Designing a nanobody against a head-tail joining protein

The target is a head-tail joining protein from Methylobacteriaceae: MIDFAALALGPGIAAFGRPVTVTPIGGRPPIPPFSATGVWTSRVTEVVVGPDETMNSRVITLGIALASWPASPRQGWAVRVPAAGSLVDEGSFWIDHIDLDGQGGATLTLKNQQQGT

The binder starts as this nanobody, numbered sequentially along its chain: QLQLQESGPGLVKPSETLSLTCTVSGGSISAIGVSWGWIRQPPGKGLEWIGHIFQGGLTYYNPSLENRVTISVDTSKNQFSLKLSSVTAADTAVYYCARVDYGYGSSGDDDKEYRGQGTLVTVSS

The predicted pose of the binder on its target:
Amino acid sequence: MIDFAALALGPGIAAFGRPVTVTPIGGRPPIPPFSATGVWTSRVTEVVVGPDETMNSRVITLGIALASWPASPRQGWAVRVPAAGSLVDEGSFWIDHIDLDGQGGATLTLKNQQQGT
Amino acid sequence: QLQLQESGPGLVKPSETLSLTCTVSGGSISAIGVSWGWIRQPPGKGLEWIGHIFQGGLTYYNPSLENRVTISVDTSKNQFSLKLSSVTAADTAVYYCARVDYGYGSSGDDDKEYRGQGTLVTVSS
Repeated sequence: MIDFAALALGPGIAAFGRPVTVTPIGGRPPIPPFSATGVWTSRVTEVVVGPDETMNSRVITLGIALASWPASPRQGWAVRVPAAGSLVDEGSFWIDHIDLDGQGGATLTLKNQQQGT
Repeated sequence: QLQLQESGPGLVKPSETLSLTCTVSGGSISAIGVSWGWIRQPPGKGLEWIGHIFQGGLTYYNPSLENRVTISVDTSKNQFSLKLSSVTAADTAVYYCARVDYGYGSSGDDDKEYRGQGTLVTVSS
């Protein structure tokens, strides 16, 4: 069972969090890019795409404490997950969906930004 | 009720530093999810954001002014300040301090701005 009180308390996320760079869009005045941390999770789920047909889909989330971010996240903001220690560069994402837990935390659903050649 | 009050000299000589203070009452300067900043309106022109600061010291300054602007916070006095160096007559304006509460929507339309009454600063010999 996930302890939401531990996730909502900034020290827990800071101790276990994955460093990210956030690039906001919108805002008046503009919000500058900032560094943050969150609990990064990537897992595969099966999705039905037709009769007798399924495919795998990655669900990527970032769990955050709202108080540890200088500004509240919004849909469409960019999130960069660079290499950190032995962890590989996961690339760039955008915030697709935000689920508030009502206890000072949020779960951000991230989508991959397409990397062109 | 949140109130923002500008204070400082109304007359500044060219090449000197314009210095203003905003006193916050009815709310805490350490509030989460908000920014504190300065707006100006030169005579006959629109409003122009100068910059703002978040808790933890993250700042954004208007690129046209960033070499001359410093915004700082004094949490013990519940105040924040503006310093604009090397002023000229072009810096004559009504200056407002402001707080912005950023919404959760995908655009800036959810943002809520609270603004002081404004103070005229004239740059003149």

All structures and outcomes here are computed, not measured in experiments.

The first candidate changes binder phenylalanine 54 to aspartate in CDR2 and glycine 103 to glutamine in CDR3. It comes out far behind in the prediction. Phe54 had rested against target Ile31, Pro70 and Ala71, while the Gly103 backbone hydrogen-bonded to target Arg74. The variant cannot be placed reliably. A charge on that nonpolar patch is probably costly, though either mutation could be responsible.

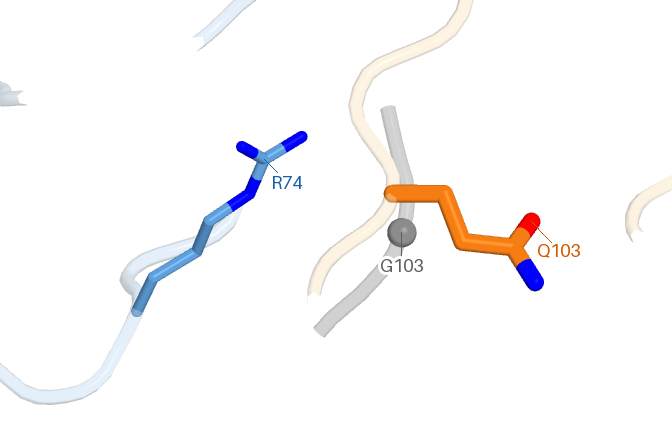
Glycine 103 to glutamine, overlaid on the earlier pose near target Arg74, with the old residue gray, the new orange and the target blue. Here and below, any dashes link polar atoms that lie close in one sampled model; the text goes by what most predictions agree on, which may be fewer bonds.

Changing tyrosine 104 to asparagine in CDR3 leaves the prediction about level. The tyrosine hydrogen-bonded to target Ser72 and lay against it and Leu100, whereas asparagine only grazes target Arg74. Those contacts seem dispensable at this stage. The starting sequence remains the working design.

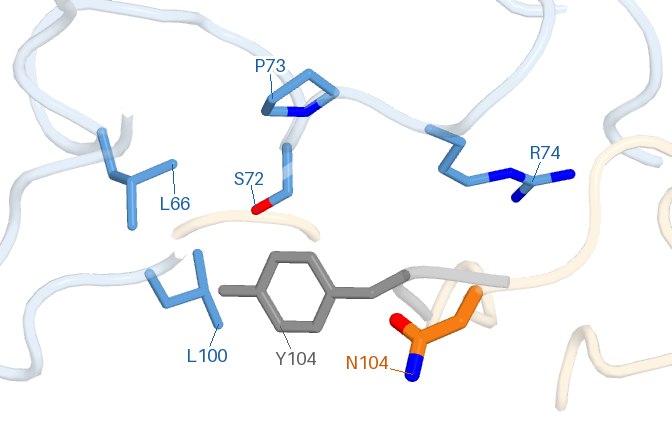
Tyrosine 104 to asparagine, with target Ser72, Arg74 and Leu100.

Next come tyrosine 102 to alanine and glycine 105 to glutamate, both in CDR3. The predicted effect is negative. Tyr102 had touched target Gly27, Ile31 and Arg74 and hydrogen-bonded to the Pro29 backbone; binder Gly105 hardly reached Arg74. Losing the ring is a plausible cause, but the mutations are not separated and the new arrangement is uncertain.

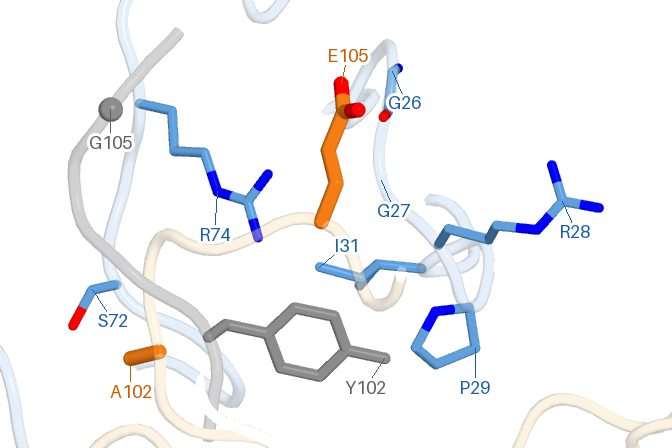
Tyrosine 102 to alanine and glycine 105 to glutamate, near target Gly27, Pro29, Ile31 and Arg74.

With isoleucine 32 to tyrosine in CDR1, the predicted effect is neutral. Either side chain leans on target Ala67, so the larger ring finds no new partner. Isoleucine stays.

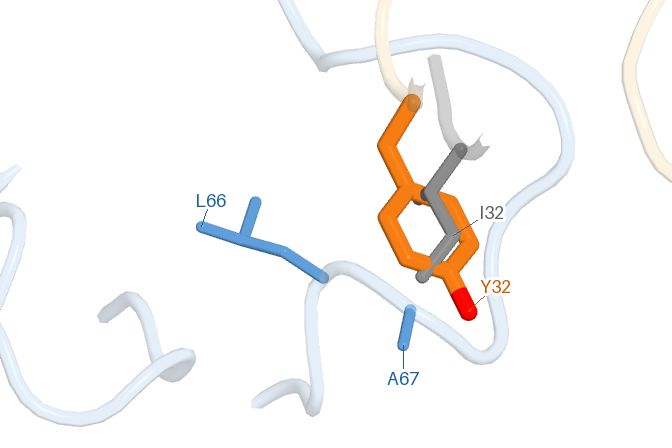
Isoleucine 32 to tyrosine, beside target Leu66 and Ala67.

Leucine 58 to glycine, in CDR2, puts the candidate far behind in the prediction. Leucine had covered target Pro32, Phe34 and Pro70, and without it no dependable complex emerges. This lone mutation suggests that the binder relies on nonpolar bulk here, although glycine may also loosen the backbone.

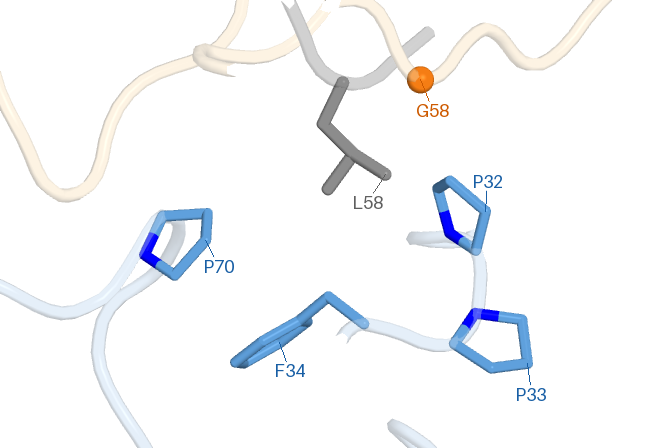
Leucine 58 to glycine, facing target Pro32, Phe34 and Pro70.

Valine 100 to tryptophan, in CDR3, puts the candidate far ahead in the prediction. Valine scarcely reached target Arg28 and Pro29, but tryptophan lies against Pro29. Aromatic faces pair well with proline rings, which probably explains the gain. Elsewhere, binder Ile32 now meets target Leu66, and binder Tyr104 forms a backbone-to-backbone hydrogen bond with target Gln75. This becomes the working design.

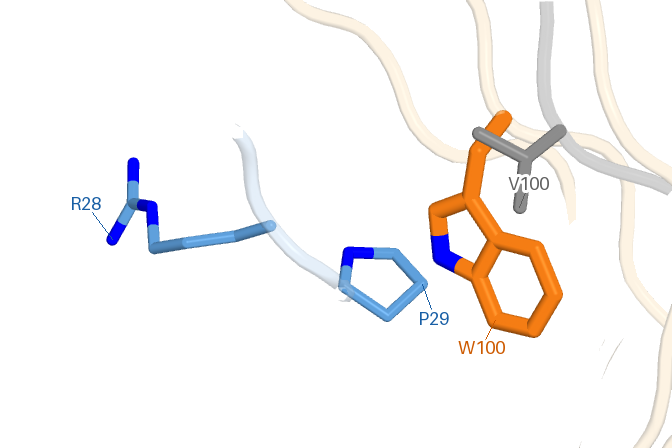
Valine 100 to tryptophan, beside target Arg28 and Pro29.

Glycine 33 to tyrosine in CDR1 is paired with leucine 58 to asparagine, and the predicted effect is strongly negative. Gly33 had only brushed target Ser72, while binder Leu58 covered target Pro32, Phe34 and Pro70. The new contacts are unresolved. A polar amide probably suits that greasy patch poorly, though the tyrosine may contribute too.

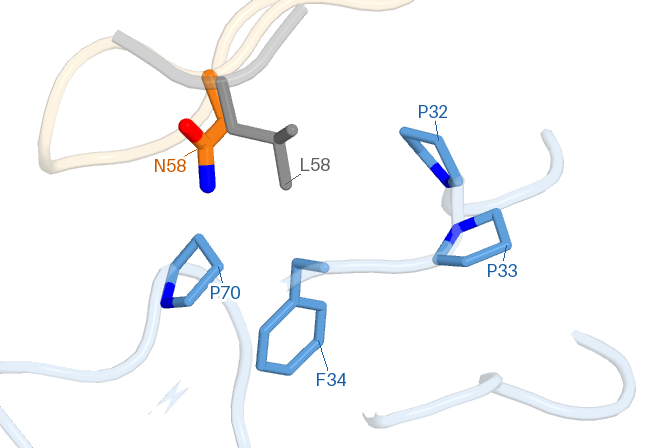
Leucine 58 to asparagine, with target Pro32, Phe34 and Pro70.

A candidate combining glutamine 55 to leucine and leucine 58 to phenylalanine, both in CDR2, falls far behind in the prediction. Gln55 had been at the fringe of target Ala67 and Pro70, making the well-seated Leu58 the likelier loss. A rigid ring may not fit where leucine does, but there is no trustworthy structure to confirm this.

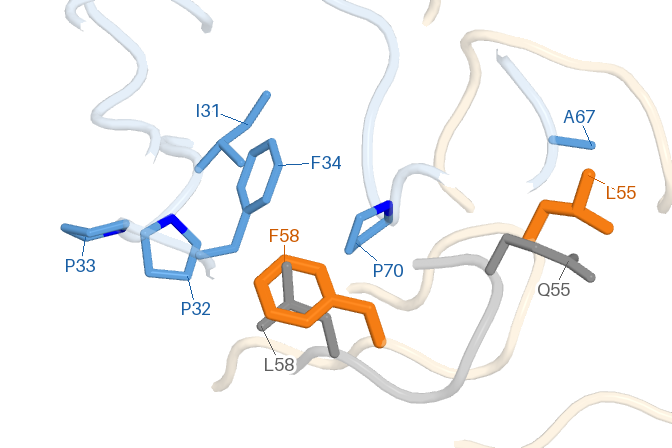
Glutamine 55 to leucine and leucine 58 to phenylalanine, near target Pro32, Phe34, Ala67 and Pro70.

For phenylalanine 54 to tyrosine with glycine 103 to glutamate, the predicted effect is strongly negative. Phe54 had nestled among target Ile31, Pro32, Pro70 and Ala71, and the binder's Gly103 backbone bonded to target Arg74. Although glutamate could in principle pair with that arginine, the variant finds no convincing placement. The added hydroxyl may lack room, or the loop may need glycine's flexibility.

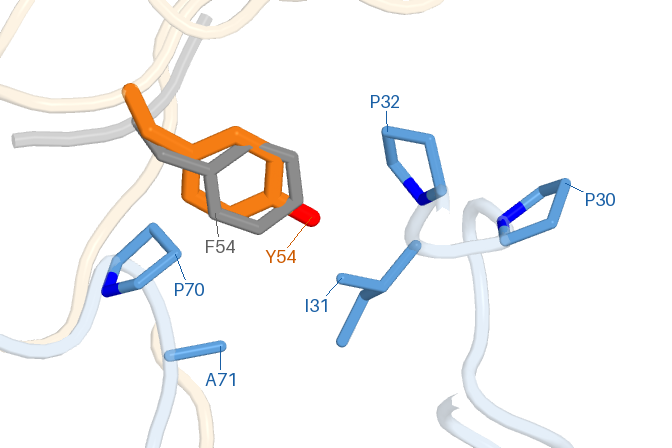
Phenylalanine 54 to tyrosine, among target Ile31, Pro32, Pro70 and Ala71.

Glycine 33 to glutamine together with tyrosine 102 to phenylalanine comes out ahead in the prediction. Where glycine offered almost nothing, Gln33 hydrogen-bonds to target Ser72 and the backbones of Leu66 and Trp69, and touches Pro70 and Ala71. Binder Phe102 gives up the hydrogen bond to target Pro29, stays against Pro29 and Ile31, and gains Ala71 and a backbone-to-backbone bond with Ser72. Some contacts go, including the bond from binder Gly103 to target Arg74. An amide that both donates and accepts hydrogen bonds seems well suited to exposed backbone, but neither mutation can be credited alone. Both enter the working design.

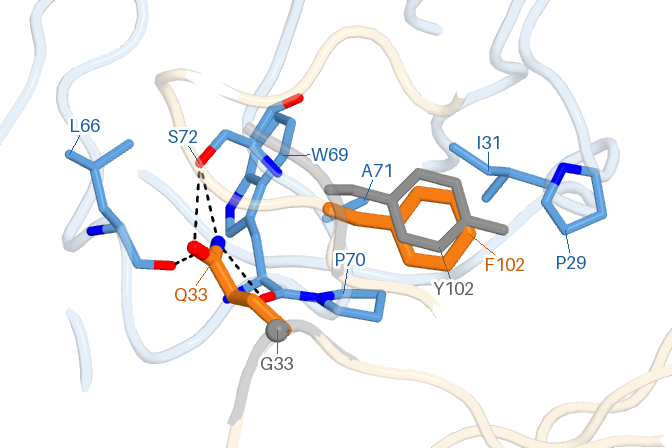
Glycine 33 to glutamine and tyrosine 102 to phenylalanine, with the old binder overlaid on the new pose, near target Pro29, Ile31, Leu66, Trp69 and Ser72.

Changing glutamine 33 to phenylalanine and phenylalanine 102 back to tyrosine has a negative predicted effect. Phe33 touches target Leu66, Ala71 and Ser72 but cannot make the amide's hydrogen bonds. Binder Tyr102 regains its bond to target Pro29, and links to target Arg74 return, apparently without making up the difference.

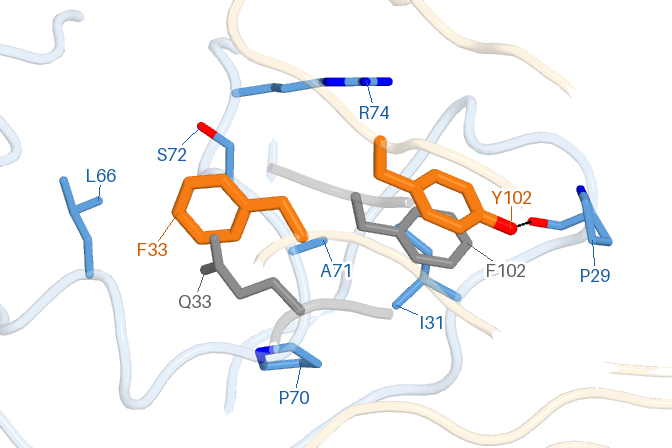
Glutamine 33 to phenylalanine and phenylalanine 102 to tyrosine, with target Pro29, Leu66, Ala71 and Ser72.

The next candidate carries glutamine 33 to leucine and phenylalanine 54 to glutamate, and lands far behind in the prediction. Its position on the target is uncertain. Leucine cannot reproduce the hydrogen bonds to target Leu66, Trp69 and Ser72, and glutamate brings charge where a ring met target Ile31, Pro32 and Pro70. Either mismatch could account for the result.

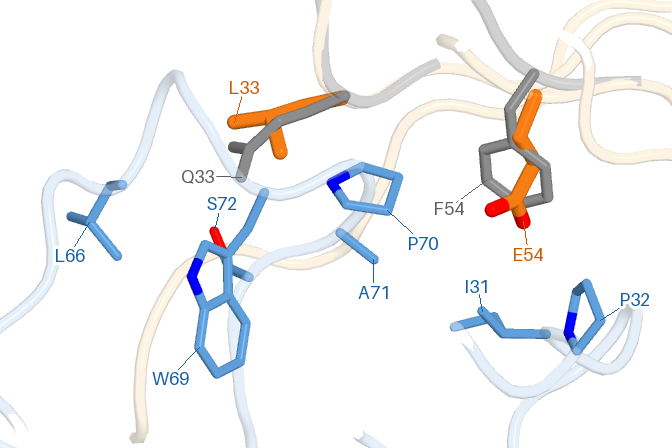
Glutamine 33 to leucine and phenylalanine 54 to glutamate, overlaid on the earlier pose near target Ile31, Leu66, Trp69 and Pro70.

Leucine 58 to methionine makes little difference to the prediction. Methionine keeps the contacts with target Pro32 and Phe34 and also reaches Pro70. A flexible nonpolar chain of similar size appears acceptable here, but the working design retains leucine.

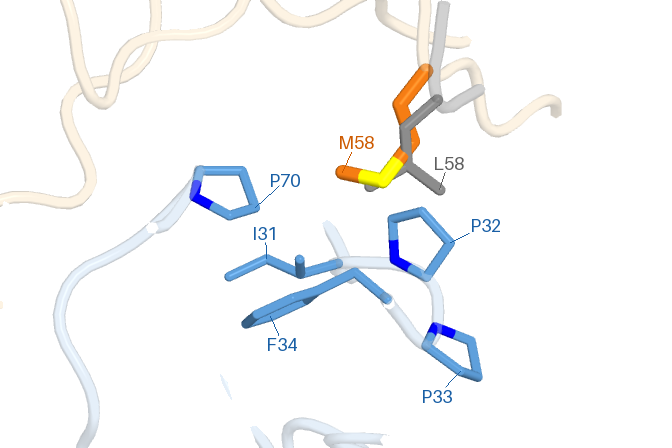
Leucine 58 to methionine, facing target Pro32, Phe34 and Pro70.

When threonine 59 to leucine in CDR2 accompanies tryptophan 100 to tyrosine, the predicted effect is strongly negative. Binder residue 59 still only skims target Pro32, and Tyr100 still lies against target Pro29, so the local contacts do not explain the drop. Farther away, binder Gln33 loses its hold on target Trp69 and Pro70, and binder Phe102 its bond to target Ser72. The smaller ring may seat the binder differently, though Leu59 cannot be ruled out.

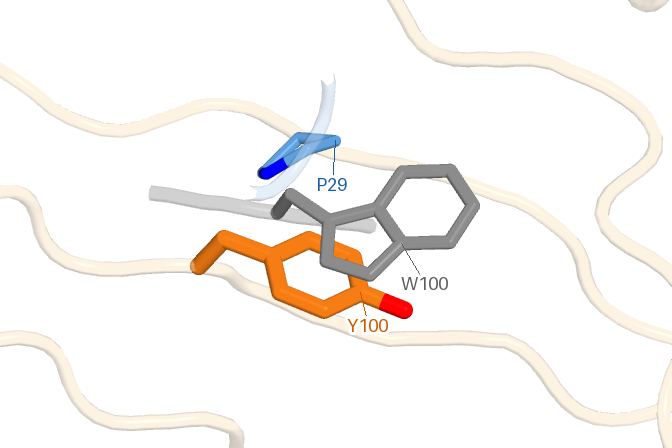
Tryptophan 100 to tyrosine, beside target Pro29.

With tyrosine 60 to tryptophan in CDR2 and phenylalanine 102 to histidine, the candidate comes out ahead in the prediction. Trp60 keeps target Pro30 and Pro32 and extends to Pro29. Binder His102 leaves that proline but retains target Ile31, Ala71 and the Ser72 backbone bond. Target Arg28 gains contact with the binder's framework Trp49 and a salt bridge with its Asp110, while the binder's Gly108 backbone bonds to target Arg74. Broader coverage of the prolines plausibly helps, though the gain belongs to the pair. Both are carried forward.

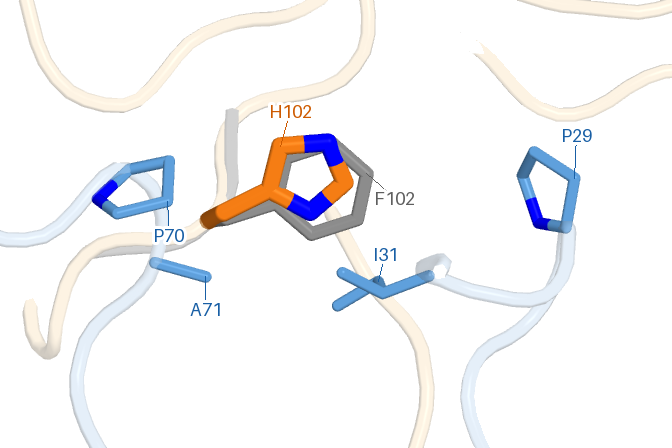
Phenylalanine 102 to histidine, with target Pro29, Ile31 and Ala71.

Phenylalanine 54 to valine, combined with glycine 108 to phenylalanine in CDR3, comes out far behind in the prediction. Val54 keeps target Pro70 but falls short of Ile31 and Pro32. Binder Phe108 rests on target Arg74 in place of the backbone hydrogen bond. Binder Trp49, Leu58 and Trp60 also lose some contact with target prolines, suggesting a looser fit that either mutation might cause.

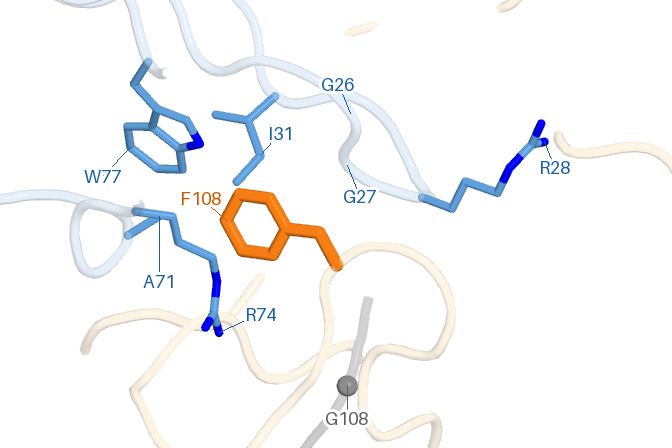
Glycine 108 to phenylalanine, with the old binder overlaid on the new pose, near target Arg28, Arg74 and Trp77.

The best design overall carries glycine 33 to glutamine, tyrosine 60 to tryptophan, valine 100 to tryptophan and tyrosine 102 to histidine. It comes out far ahead of the start in the prediction, with a confidently modelled interface: QLQLQESGPGLVKPSETLSLTCTVSGGSISAIQVSWGWIRQPPGKGLEWIGHIFQGGLTWYNPSLENRVTISVDTSKNQFSLKLSSVTAADTAVYYCARWDHGYGSSGDDDKEYRGQGTLVTVSS

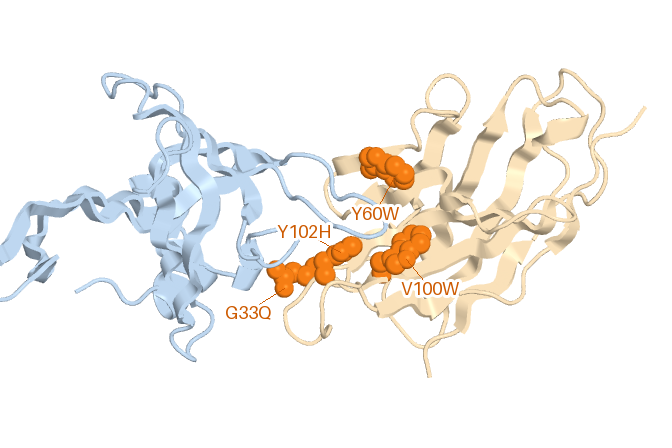
The whole final complex, with the target pale blue, the binder pale orange and side chains that differ from the start as orange spheres.

Against this target, the predictions favor aromatic and nonpolar cover for the proline-rich stretch from Pro29 to Phe34 and for nearby Pro70. On the binder, that means tryptophan at 100, the clearest single gain, phenylalanine at 54, and leucine or methionine at 58. They also favor glutamine at 33 to hydrogen-bond with the target's backbone, tryptophan at 60 and a ring such as histidine at 102, although these were tested only in paired mutations. Binder Asp110 and Asp111 meet target Arg28 and Arg74 in the model, but were never varied.

The predictions argue against stripping the side chain from binder position 58. With less certainty, because the mutations came in pairs, they also disfavor asparagine or phenylalanine at 58, charge, a hydroxyl or a small side chain at 54, aromatic or purely nonpolar replacements at 33, tyrosine at 100, alanine at 102, and replacing the glycines at 103 and 108.